Reading the interface between a nanobody and TusB

The target is the sulfur transfer complex subunit TusB from Gallibacterium; the sequence shown may be one domain of it.

Target sequence: MFYTLSHHHYDPQQLQALIANIIEQDALLCWQDGVLLPIKYPTIFQPISHYYLLENDVVARDLLSYFSTQQTNFSLITLADLVKLTEEYHPQIGL

The binder is a nanobody, numbered straight along its chain.

Starting binder sequence: QVQLQESGGGLVQAGGSLRLSCAASGHTFSIVSMGWFRQAPGKEREFVGAIRWQNGKTSYADSVKDRFTISRDNAKNTVYLEMNNLKPEDTAVYYCAAAAILPRRVRDESWYEYWGQGTQVTVSS

Structure prediction before any mutation:
Amino acid sequence: MFYTLSHHHYDPQQLQALIANIIEQDALLCWQDGVLLPIKYPTIFQPISHYYLLENDVVARDLLSYFSTQQTNFSLITLADLVKLTEEYHPQIGL
Amino acid sequence: QVQLQESGGGLVQAGGSLRLSCAASGHTFSIVSMGWFRQAPGKEREFVGAIRWQNGKTSYADSVKDRFTISRDNAKNTVYLEMNNLKPEDTAVYYCAAAAILPRRVRDESWYEYWGQGTQVTVSS
């Protein structure tokens, strides 16, 4: 499964339940306003083994220096990397 | 954009040791894994080993396990390949590679988006 989070707010209990159900065959991307979620809910994102942030959306919100100093269970990806995720993970589920 | 530059290749006698370096520059925040591949003349490029950037976890091809060690220096954005007990069959061009997406198949070169130019290692008998 390829999960994408695009909003700056989700119910924290529902968000935690989603992240707890992510398995190694899945991928998680925060993009658009969703790049704010690891900042708002750091304890919810801490246990996930790895997730992605779209760099364009991080840069657009002036967050690049914030994420560059953080613990790295995430990576910043380009639009080309996003295309590769959509090719390798199915189905895509936008939330 | 990520640029990779290998260095440290050369001629070494069998049983000897060599350390390769791979310096990453540019958009290095997007790198999640770095790997070493090699290509001997007339052969296909093969996996040597990889390191996960976040936790330093390594994996190696069976042919180099216990002889080669991958390490990293996060401050210099550099990965090293320490090669010990070298054999003539280790003669190859060695390539550094980097992935922006965590490889589902760490040994599969198609998961590595960025590649260096390669450095020649020649092991004489």
């Amino acid at each position: 499964m390829f999960y994408t989070l695009s909003h700056h707010h989700y119910d924290p209990q529902q968000l935690q339940a989603l992240i707890a159900n992510i398995i190694e065959q899945d991928a998680l991307l925060c993009w658009q306003d969703g790049v704010l979620l690891p900042i708002k809910y750091p304890t919810i994102f801490q246990p996930i083994s790895h997730y992605y942030l779209l760099e364009n959306d991080v840069v657009a919100r002036d967050l690049l220096s914030y994420f560059s100093t953080q613990q790295t269970n995430f990576s910043l990806i380009t639009l080309a990397d996003l295309v590769k995720l959509t090719e390798e993970y199915h189905p895509q589920i936008g939330l | 954009q990520v640029q990779l530059q290998e260095s440290g290749g050369g001629l070494v006698q069998a049983g000897g040791s060599l350390r390769l370096s791979c310096a990453a520059s540019g958009h290095t925040f997007s790198i999640v894994s770095m790997g070493w591949f090699r290509q001997a003349p007339g052969k296909e490029r093969e996996f040597v080993g990889a390191i996960r950037w976040q936790n330093g976890k390594t994996s190696y091809a069976d042919s180099v396990k216990d002889r080669f060690t991958i390490s990293r220096d996060n401050a210099k954005n550099t990965v090293y390949l320490e090669m010990n007990n070298l054999k003539p069959e280790d003669t190859a061009v060695y390539y550094c590679a980097a992935a922006a997406i965590l490889p589902r198949r760490v040994r599969d070169e198609s998961w590595y988006e960025y590649w260096g130019q390669g450095t020649q290692v020649t092991v004489s008998s």

What does the binder face? The site on the target mixes greasy residues (L64, F67, F74, L76, I77, L85), aromatic ones (Y52, Y89), the histidine H50, and several charges: acidic E24, E55, D81 and E88, with basic K84 among them. The starting binder reaches it mostly through two loops. In CDR1, H27 hydrogen-bonds to E55, F29 rests against L64 and S68, and V32 sits on H50. In CDR3, I101 lies against Y52, D81, K84 and L85, L102 covers H50, and W111 lies over K84 and E88. CDR2 adds Q54, which touches T72 and N73.

The structures here are models, and every binding outcome is a computed estimate from them; nothing has been measured. Each mutant is compared with the best design so far.

1. Take two swaps in CDR3, A100R/W111N. Is this mutant a worse binder than the best design so far, here the starting one? No, it is predicted to bind about the same. A100 makes only slight contact near D81, while R100 forms a salt bridge with D81. W111 gives up its broad contact with K84 and E88, and N111 just grazes E88. The new charge pair may offset the lost aromatic surface, but the swaps come together, so their effects can't be separated. The starting design stays in place.

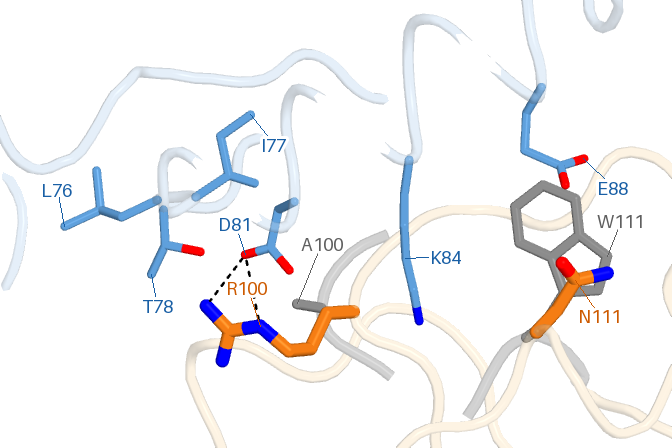
A100R and W111N in close-up, with the old side chains gray, the new ones orange and the target's residues, including D81, K84 and E88, blue. These views use one predicted model apiece and draw its polar contacts as dashes; only those that persist from model to model count as bonds in the text.

2. Now S30N/A100S, one swap in CDR1 and one in CDR3. How would you rate it for affinity: positive, negative or null? Null, most likely, by the computed estimate. N30 keeps the same light touch on the target's S75 and L76 that S30 has. S100 adds hydrogen bonds to S75, through its backbone, and to D81. Both swaps are small and polar, which may be why so little changes. The starting design still leads.

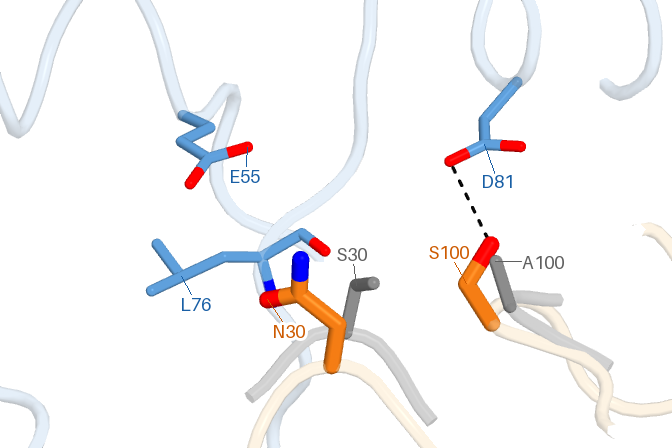
A100S and S30N beside the target's E55, L76 and D81.

3. Consider V32A alone, in CDR1. How does it affect the favourability of binding? It is predicted to go up, by a large margin. Yet V32 rests on H50, and A32 only brushes H50 and S75, so direct contact shrinks. What appears instead is nearby: F29 and L76 now share a backbone-to-backbone hydrogen bond, and S30's side chain bonds to L76's backbone. Perhaps the smaller side chain lets CDR1 settle closer to the target. V32A is carried forward.

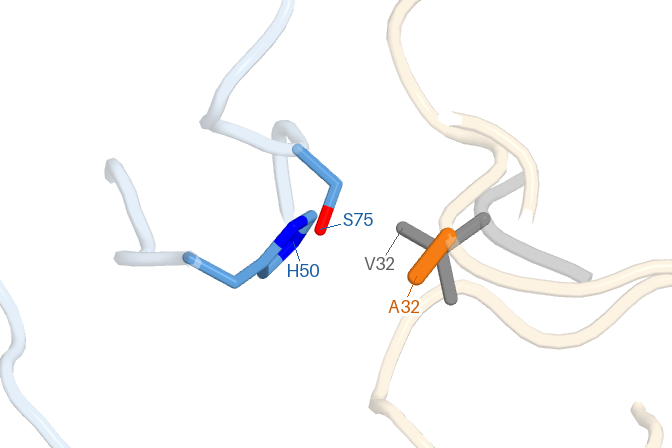
V32A beside the target's H50 and S75.

4. What does L102A, in CDR3, do to how well the binder recognises the target? Recognition is predicted to suffer badly. L102 covers H50 and also hydrogen-bonds to Y52 through its backbone. A102 keeps the backbone bond but loses the cover on H50. Q54 moves onto H50 and K57 pairs with E24, while the contact of I101 with K84 and the backbone bond from A100 to S75 disappear. The likeliest reason is the lost greasy surface. The design with V32A remains the best so far.

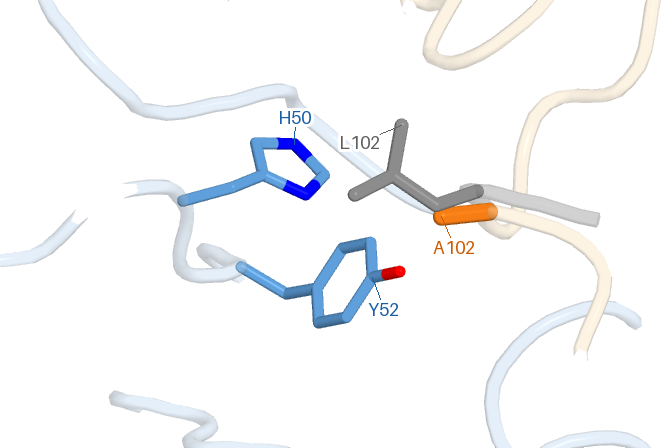
L102A beside the target's H50 and Y52.

5. Does binding survive R104E, also in CDR3? No, the prediction is that it weakens greatly. The side chain of R104 hydrogen-bonds to the backbone of E88 and lies against Y89. E104 keeps only the contact with Y89. R52 gains a salt bridge with E24 and Q54 a bond to H50, but these don't rescue the mutant. A negative charge placed near acidic E88 probably meets repulsion. The best design so far is unchanged.

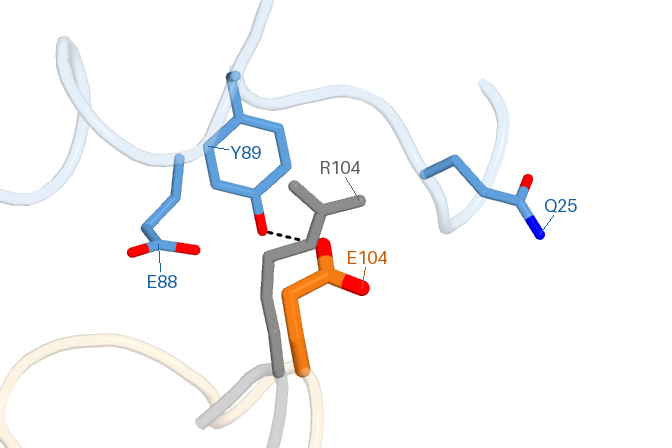
R104E beside the target's Q25, E88 and Y89.

6. Suppose someone claims that F29D/I101Y/R105G would impair recognition of the target. True? True, and the predicted loss is large. F29 sits against L64, S68 and L76, I101 against Y52, D81, K84 and L85, and R105 forms a salt bridge with E88. The mutant's interface can't be modelled with confidence, so its new contacts can't be read. A charged D29 should suit that greasy patch poorly, though three swaps share the loss. The best design so far stands.

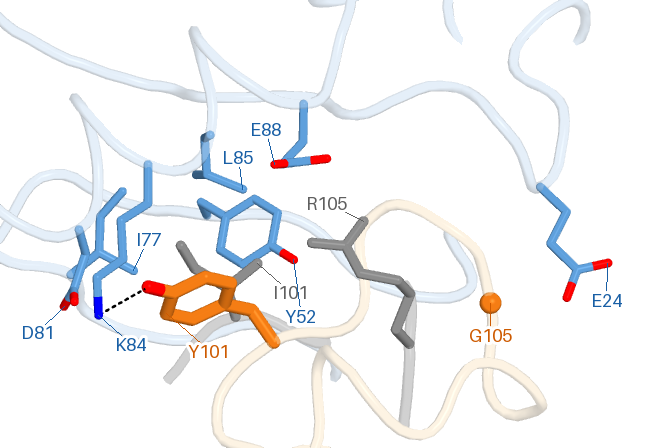
I101Y and R105G near the target's Y52, D81, L85 and E88.

7. Next, R52D/R105L, in CDR2 and CDR3. Is the binder worse than the best design so far? Yes, it is expected to bind far worse. The side chain of R52 hydrogen-bonds to the backbone of S49, and R105 pairs with E88. No reliable interface emerges for the mutant. Both swaps remove positive charge facing an acidic site, which plausibly hurts, but the pair doesn't say which matters more. Neither is kept.

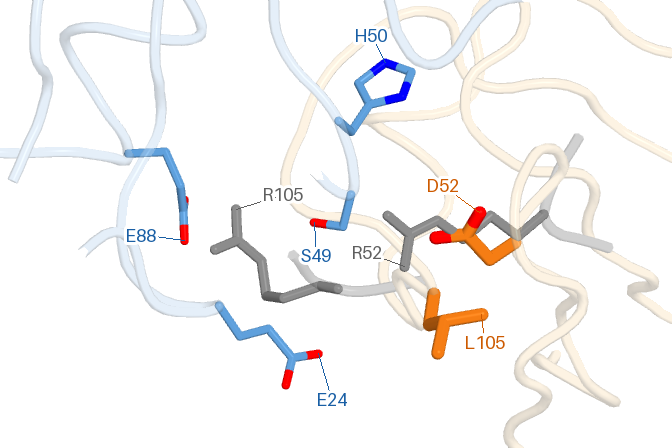
R52D and R105L near the target's E24, S49, H50 and E88.

8. Rate Q54H/I101V/R104I for affinity. Negative, most likely, and strongly so in the prediction. Q54 touches T72 and N73, I101 fills the space around Y52, D81, K84 and L85, and R104 hydrogen-bonds to the backbone of E88 while lying on Y89. Again the mutant's interface is too uncertain to describe. V101 is smaller than I101 and I104 can't make the arginine's hydrogen bond, so either may contribute. The best design so far holds.

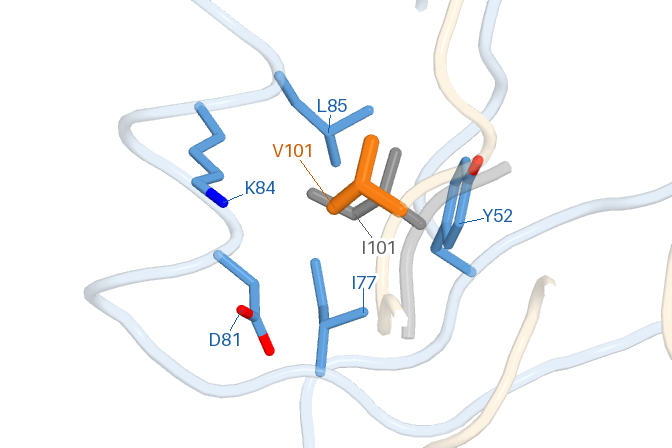
I101V near the target's Y52, I77, D81, K84 and L85.

9. What happens to the favourability of binding with R52L alone? It is predicted to go down, plainly though not drastically. The side chain of R52 hydrogen-bonds to the backbone of S49, and L52 makes no lasting contact with the target. Leucine has neither the charge nor the polar groups for that bond, a likely reason for the loss. R52 stays.

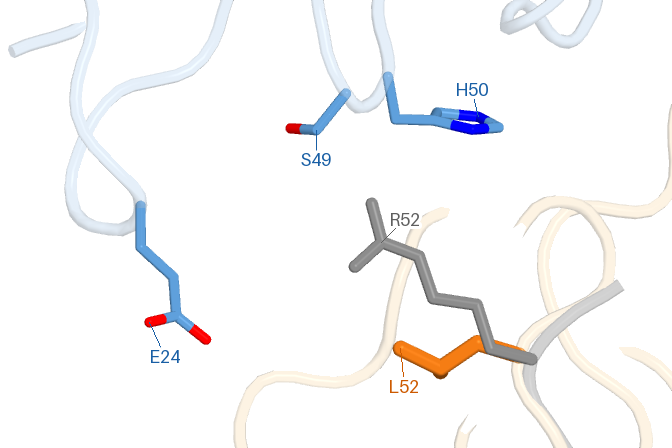
R52L beside the target's E24, S49 and H50.

10. How well is the target recognised after S30G/Q54S/L102P, one swap in each of the three CDRs? Much less well, according to the prediction. S30 bonds through its side chain to the backbone of L76, Q54 touches T72 and N73, and L102 covers H50 while its backbone bonds to Y52. The mutant yields no trustworthy interface. Proline lacks the backbone hydrogen that most residues have and is smaller than leucine, so L102P is a plausible contributor, not a proven one. The best design so far remains.

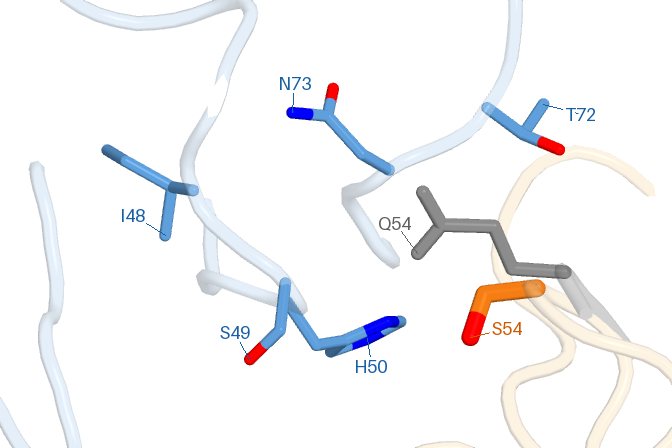
Q54S, laid onto the earlier design's pose, near the target's H50, T72 and N73.

11. Try F29L/Q54K, in CDR1 and CDR2. Does binding survive? Yes, and it is predicted to improve, by a plain margin. F29 touches L64, S68 and L76; L29 leaves L64 but reaches F67 and F74, keeping S68, L76 and the backbone bond to L76. K54 still touches T72 and its side chain now bonds to T72's backbone. R52 trades its bond with S49 for a salt bridge with E24, while the S30 bond to L76 is lost. L29 may fit the greasy patch better, but K54 could equally matter. Both swaps are carried forward.

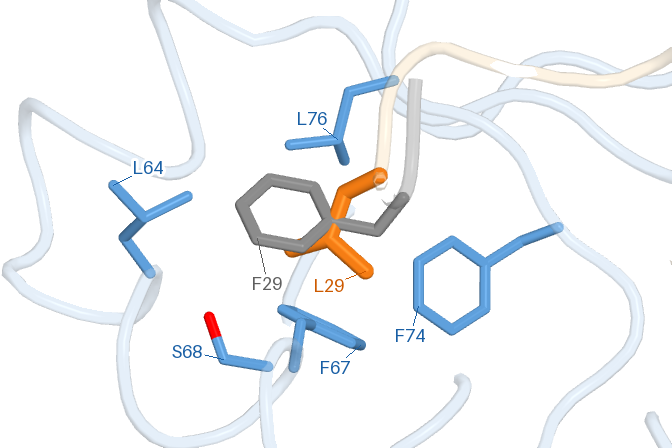
F29L among the target's L64, F67, S68, F74 and L76.

12. Would I101L/L102F/W111S impair recognition? True, it would, and severely, by the computed estimate. L101 keeps all the neighbours of I101. F102 retains the backbone bond to Y52 but no longer covers H50, and S111 loses the contact of W111 with K84 and E88. New salt bridges, K57 to E24 and E113 to K84, don't compensate. Lost nonpolar surface at 102 and 111 is the likely reason, in unknown shares. The best design so far is kept.

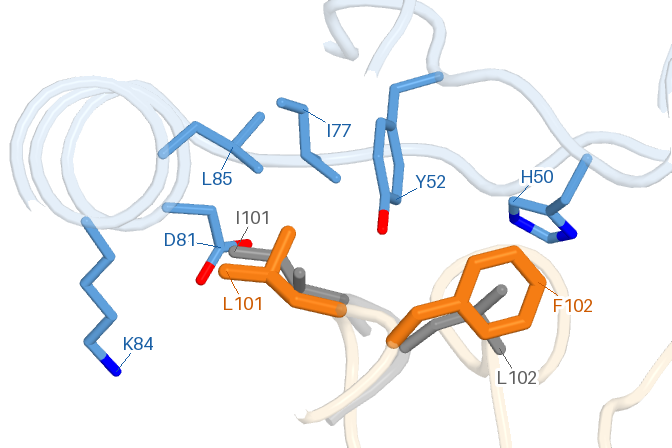
I101L and L102F near the target's H50, Y52, D81, K84 and L85.

13. L29F/A32I returns position 29 to phenylalanine and puts a bulky side chain at 32. Is it a worse binder than the best design so far? Yes, much worse, by prediction. F29 swaps F67 and F74 for L64 and loses the backbone bond to L76. I32 lies on H50, which L102 no longer covers. The larger I32 may be crowding L102 out, though F29 could share the blame. L29 and A32 stay.

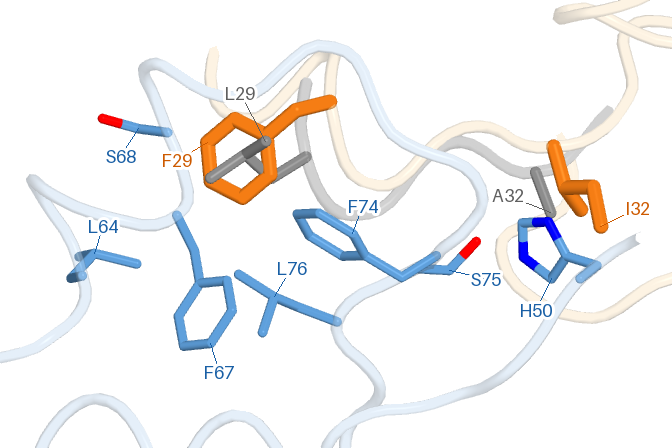
L29F and A32I near the target's H50, L64, F67, F74 and L76.

14. Rate S33E/A100S/R104P. Null, most likely, in the computed comparison. Neither S33 nor E33 has a steady contact with the target, and S100 keeps the backbone bond that A100 makes to S75. P104 loses the side-chain bond to E88's backbone and the contact with Y89, yet still touches E88. Perhaps that remaining contact is enough, unless another swap masks a cost. The best design so far doesn't change.

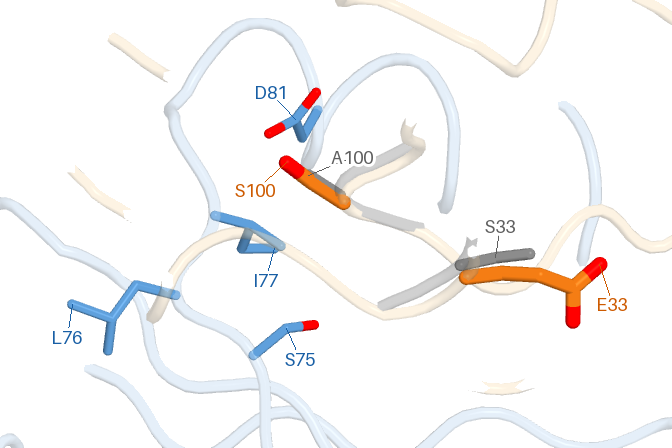
A100S and S33E near the target's S75, L76, I77 and D81.

15. And S30E/I101L: how is the favourability of binding affected? It is predicted to be essentially unaffected. E30 comes near E55, a like charge, but also settles against L76. L101 touches the same Y52, D81, K84 and L85 as I101. Leucine and isoleucine are equal in size and greasiness, which may explain the tolerance at 101. The best design so far is retained.

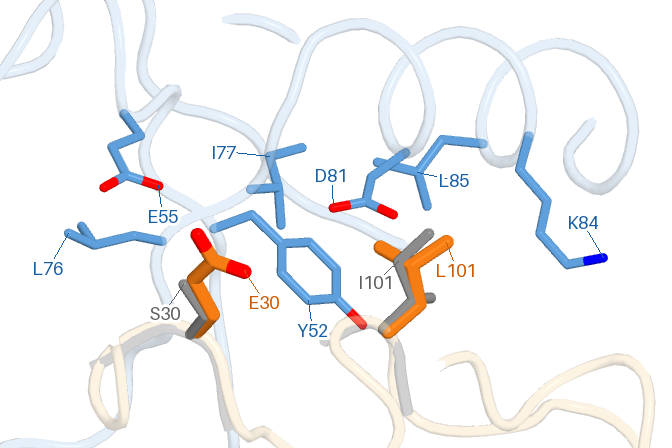
I101L and S30E near the target's Y52, E55, L76, D81 and L85.

16. What does N55S/R104P/R107A do to recognition of the target? It is predicted to improve, by a plain margin. Positions 55, in CDR2, and 107, in CDR3, have no steady contact before or after. P104 keeps E88 but gives up Y89 and the bond to E88's backbone. The contacts therefore don't explain the gain, and no single swap can claim it. All three are carried forward.

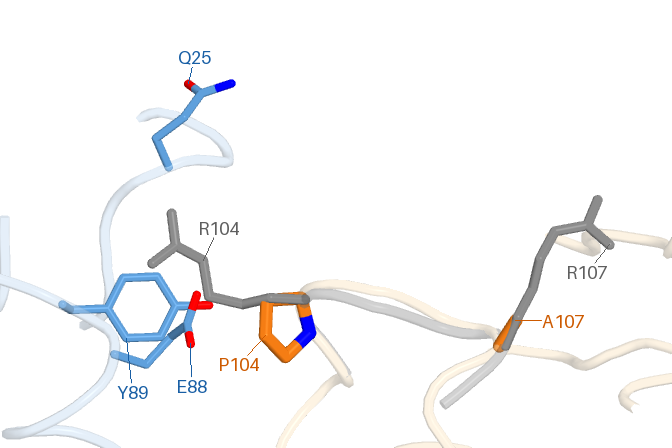
R104P and R107A near the target's Q25, E88 and Y89.

17. Does binding survive S30Y/L102S/E113Y? No, it is predicted to weaken greatly. Y30 gains a hydrogen bond to E55 and contact with L76. S102 makes backbone bonds to Y52 and Y89 but leaves H50 uncovered. Y113 removes a negative charge near D81 without finding a steady contact of its own. Small, polar S102 can't replace leucine's greasy surface, a likely cause given how L102A fared. The best design so far stays.

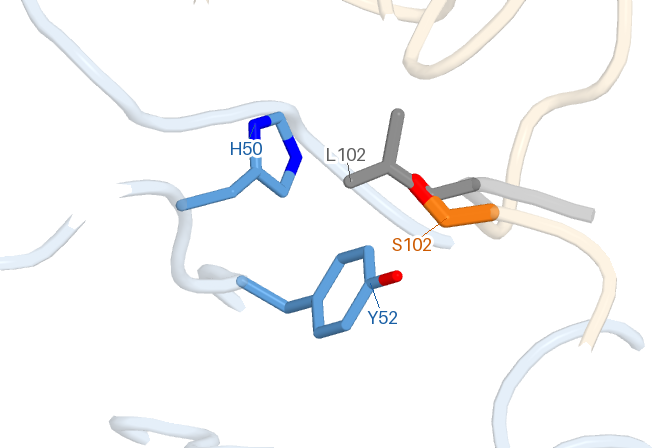
L102S beside the target's H50 and Y52.

18. Finally, would I31D/I101V/R105H impair recognition? True, and the predicted loss is large. I31 only grazes S75, I101 lies against Y52, D81 and L85, and R105 pairs with E88. The mutant has no dependable modelled interface. D31 adds negative charge to a binder facing an acidic site, and histidine is a weaker positive partner for E88 than arginine; either may contribute. None of the three is kept.

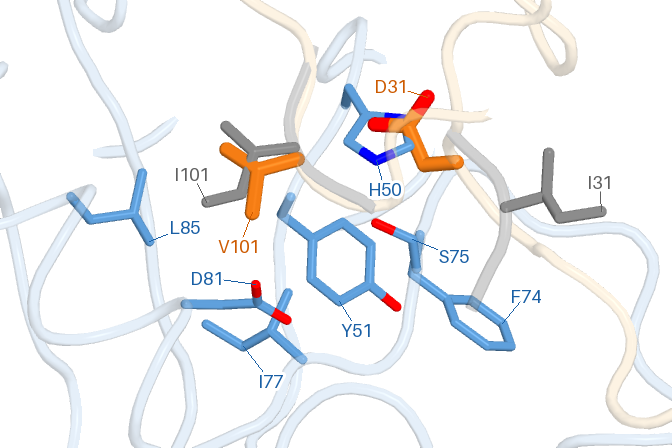
I101V and I31D, laid onto the earlier design's pose, near the target's Y51, S75, D81 and L85.

So which design is the overall best? It is the one with N55S/R104P/R107A added to V32A and F29L/Q54K, and it is predicted to bind far better than the start.

Final binder sequence: QVQLQESGGGLVQAGGSLRLSCAASGHTLSIASMGWFRQAPGKEREFVGAIRWKSGKTSYADSVKDRFTISRDNAKNTVYLEMNNLKPEDTAVYYCAAAAILPPRVADESWYEYWGQGTQVTVSS

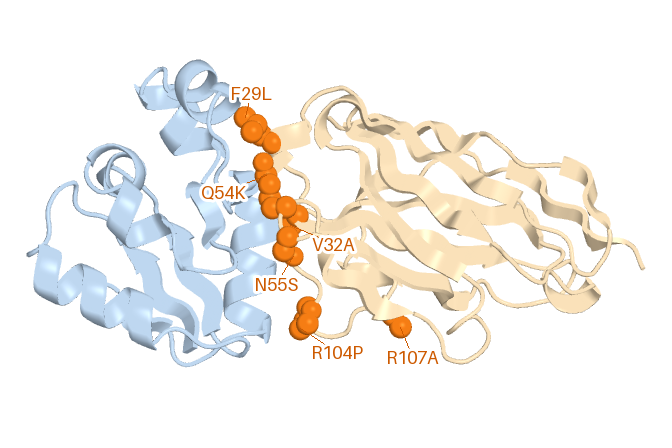
The whole final complex, with the target pale blue, the binder pale orange and the side chains that differ from the start as orange spheres.

What, then, does this target want from a binder? The predictions favor a greasy core with positive charge around it. Start with L102 over H50: alanine alone costs a great deal, and phenylalanine, serine and proline appear only in mutants that lose badly. Beside it, keep position 32 small. V32A is the clearest single gain, and isoleucine there accompanies a large loss.

Position 29 wants a nonpolar side chain for the patch around F67, F74 and L76. Leucine looks preferable to phenylalanine, though neither was compared alone. At 101, isoleucine is the safe choice and leucine seems tolerated; valine and tyrosine occur only in losing combinations.

Where does charge belong? R52 earns its place, since leucine alone weakens predicted binding, and in the final model it pairs with E24. R105 pairs with E88, and every mutant that replaces it fares much worse, always with other swaps present. Position 104 is more forgiving: proline is acceptable in two combinations, but glutamate is strongly disfavored.

What remains open? Position 100 accepts serine or arginine in mutants that hold steady. W111 has no clear verdict, because asparagine appears in a neutral mutant and serine in a losing one. The benefit of K54 is likewise unproven on its own.

What should be avoided? Above all, uncovering H50, crowding position 32, and placing negative charge near E88. E30 near E55 seems tolerated, so the caution about charge depends on position.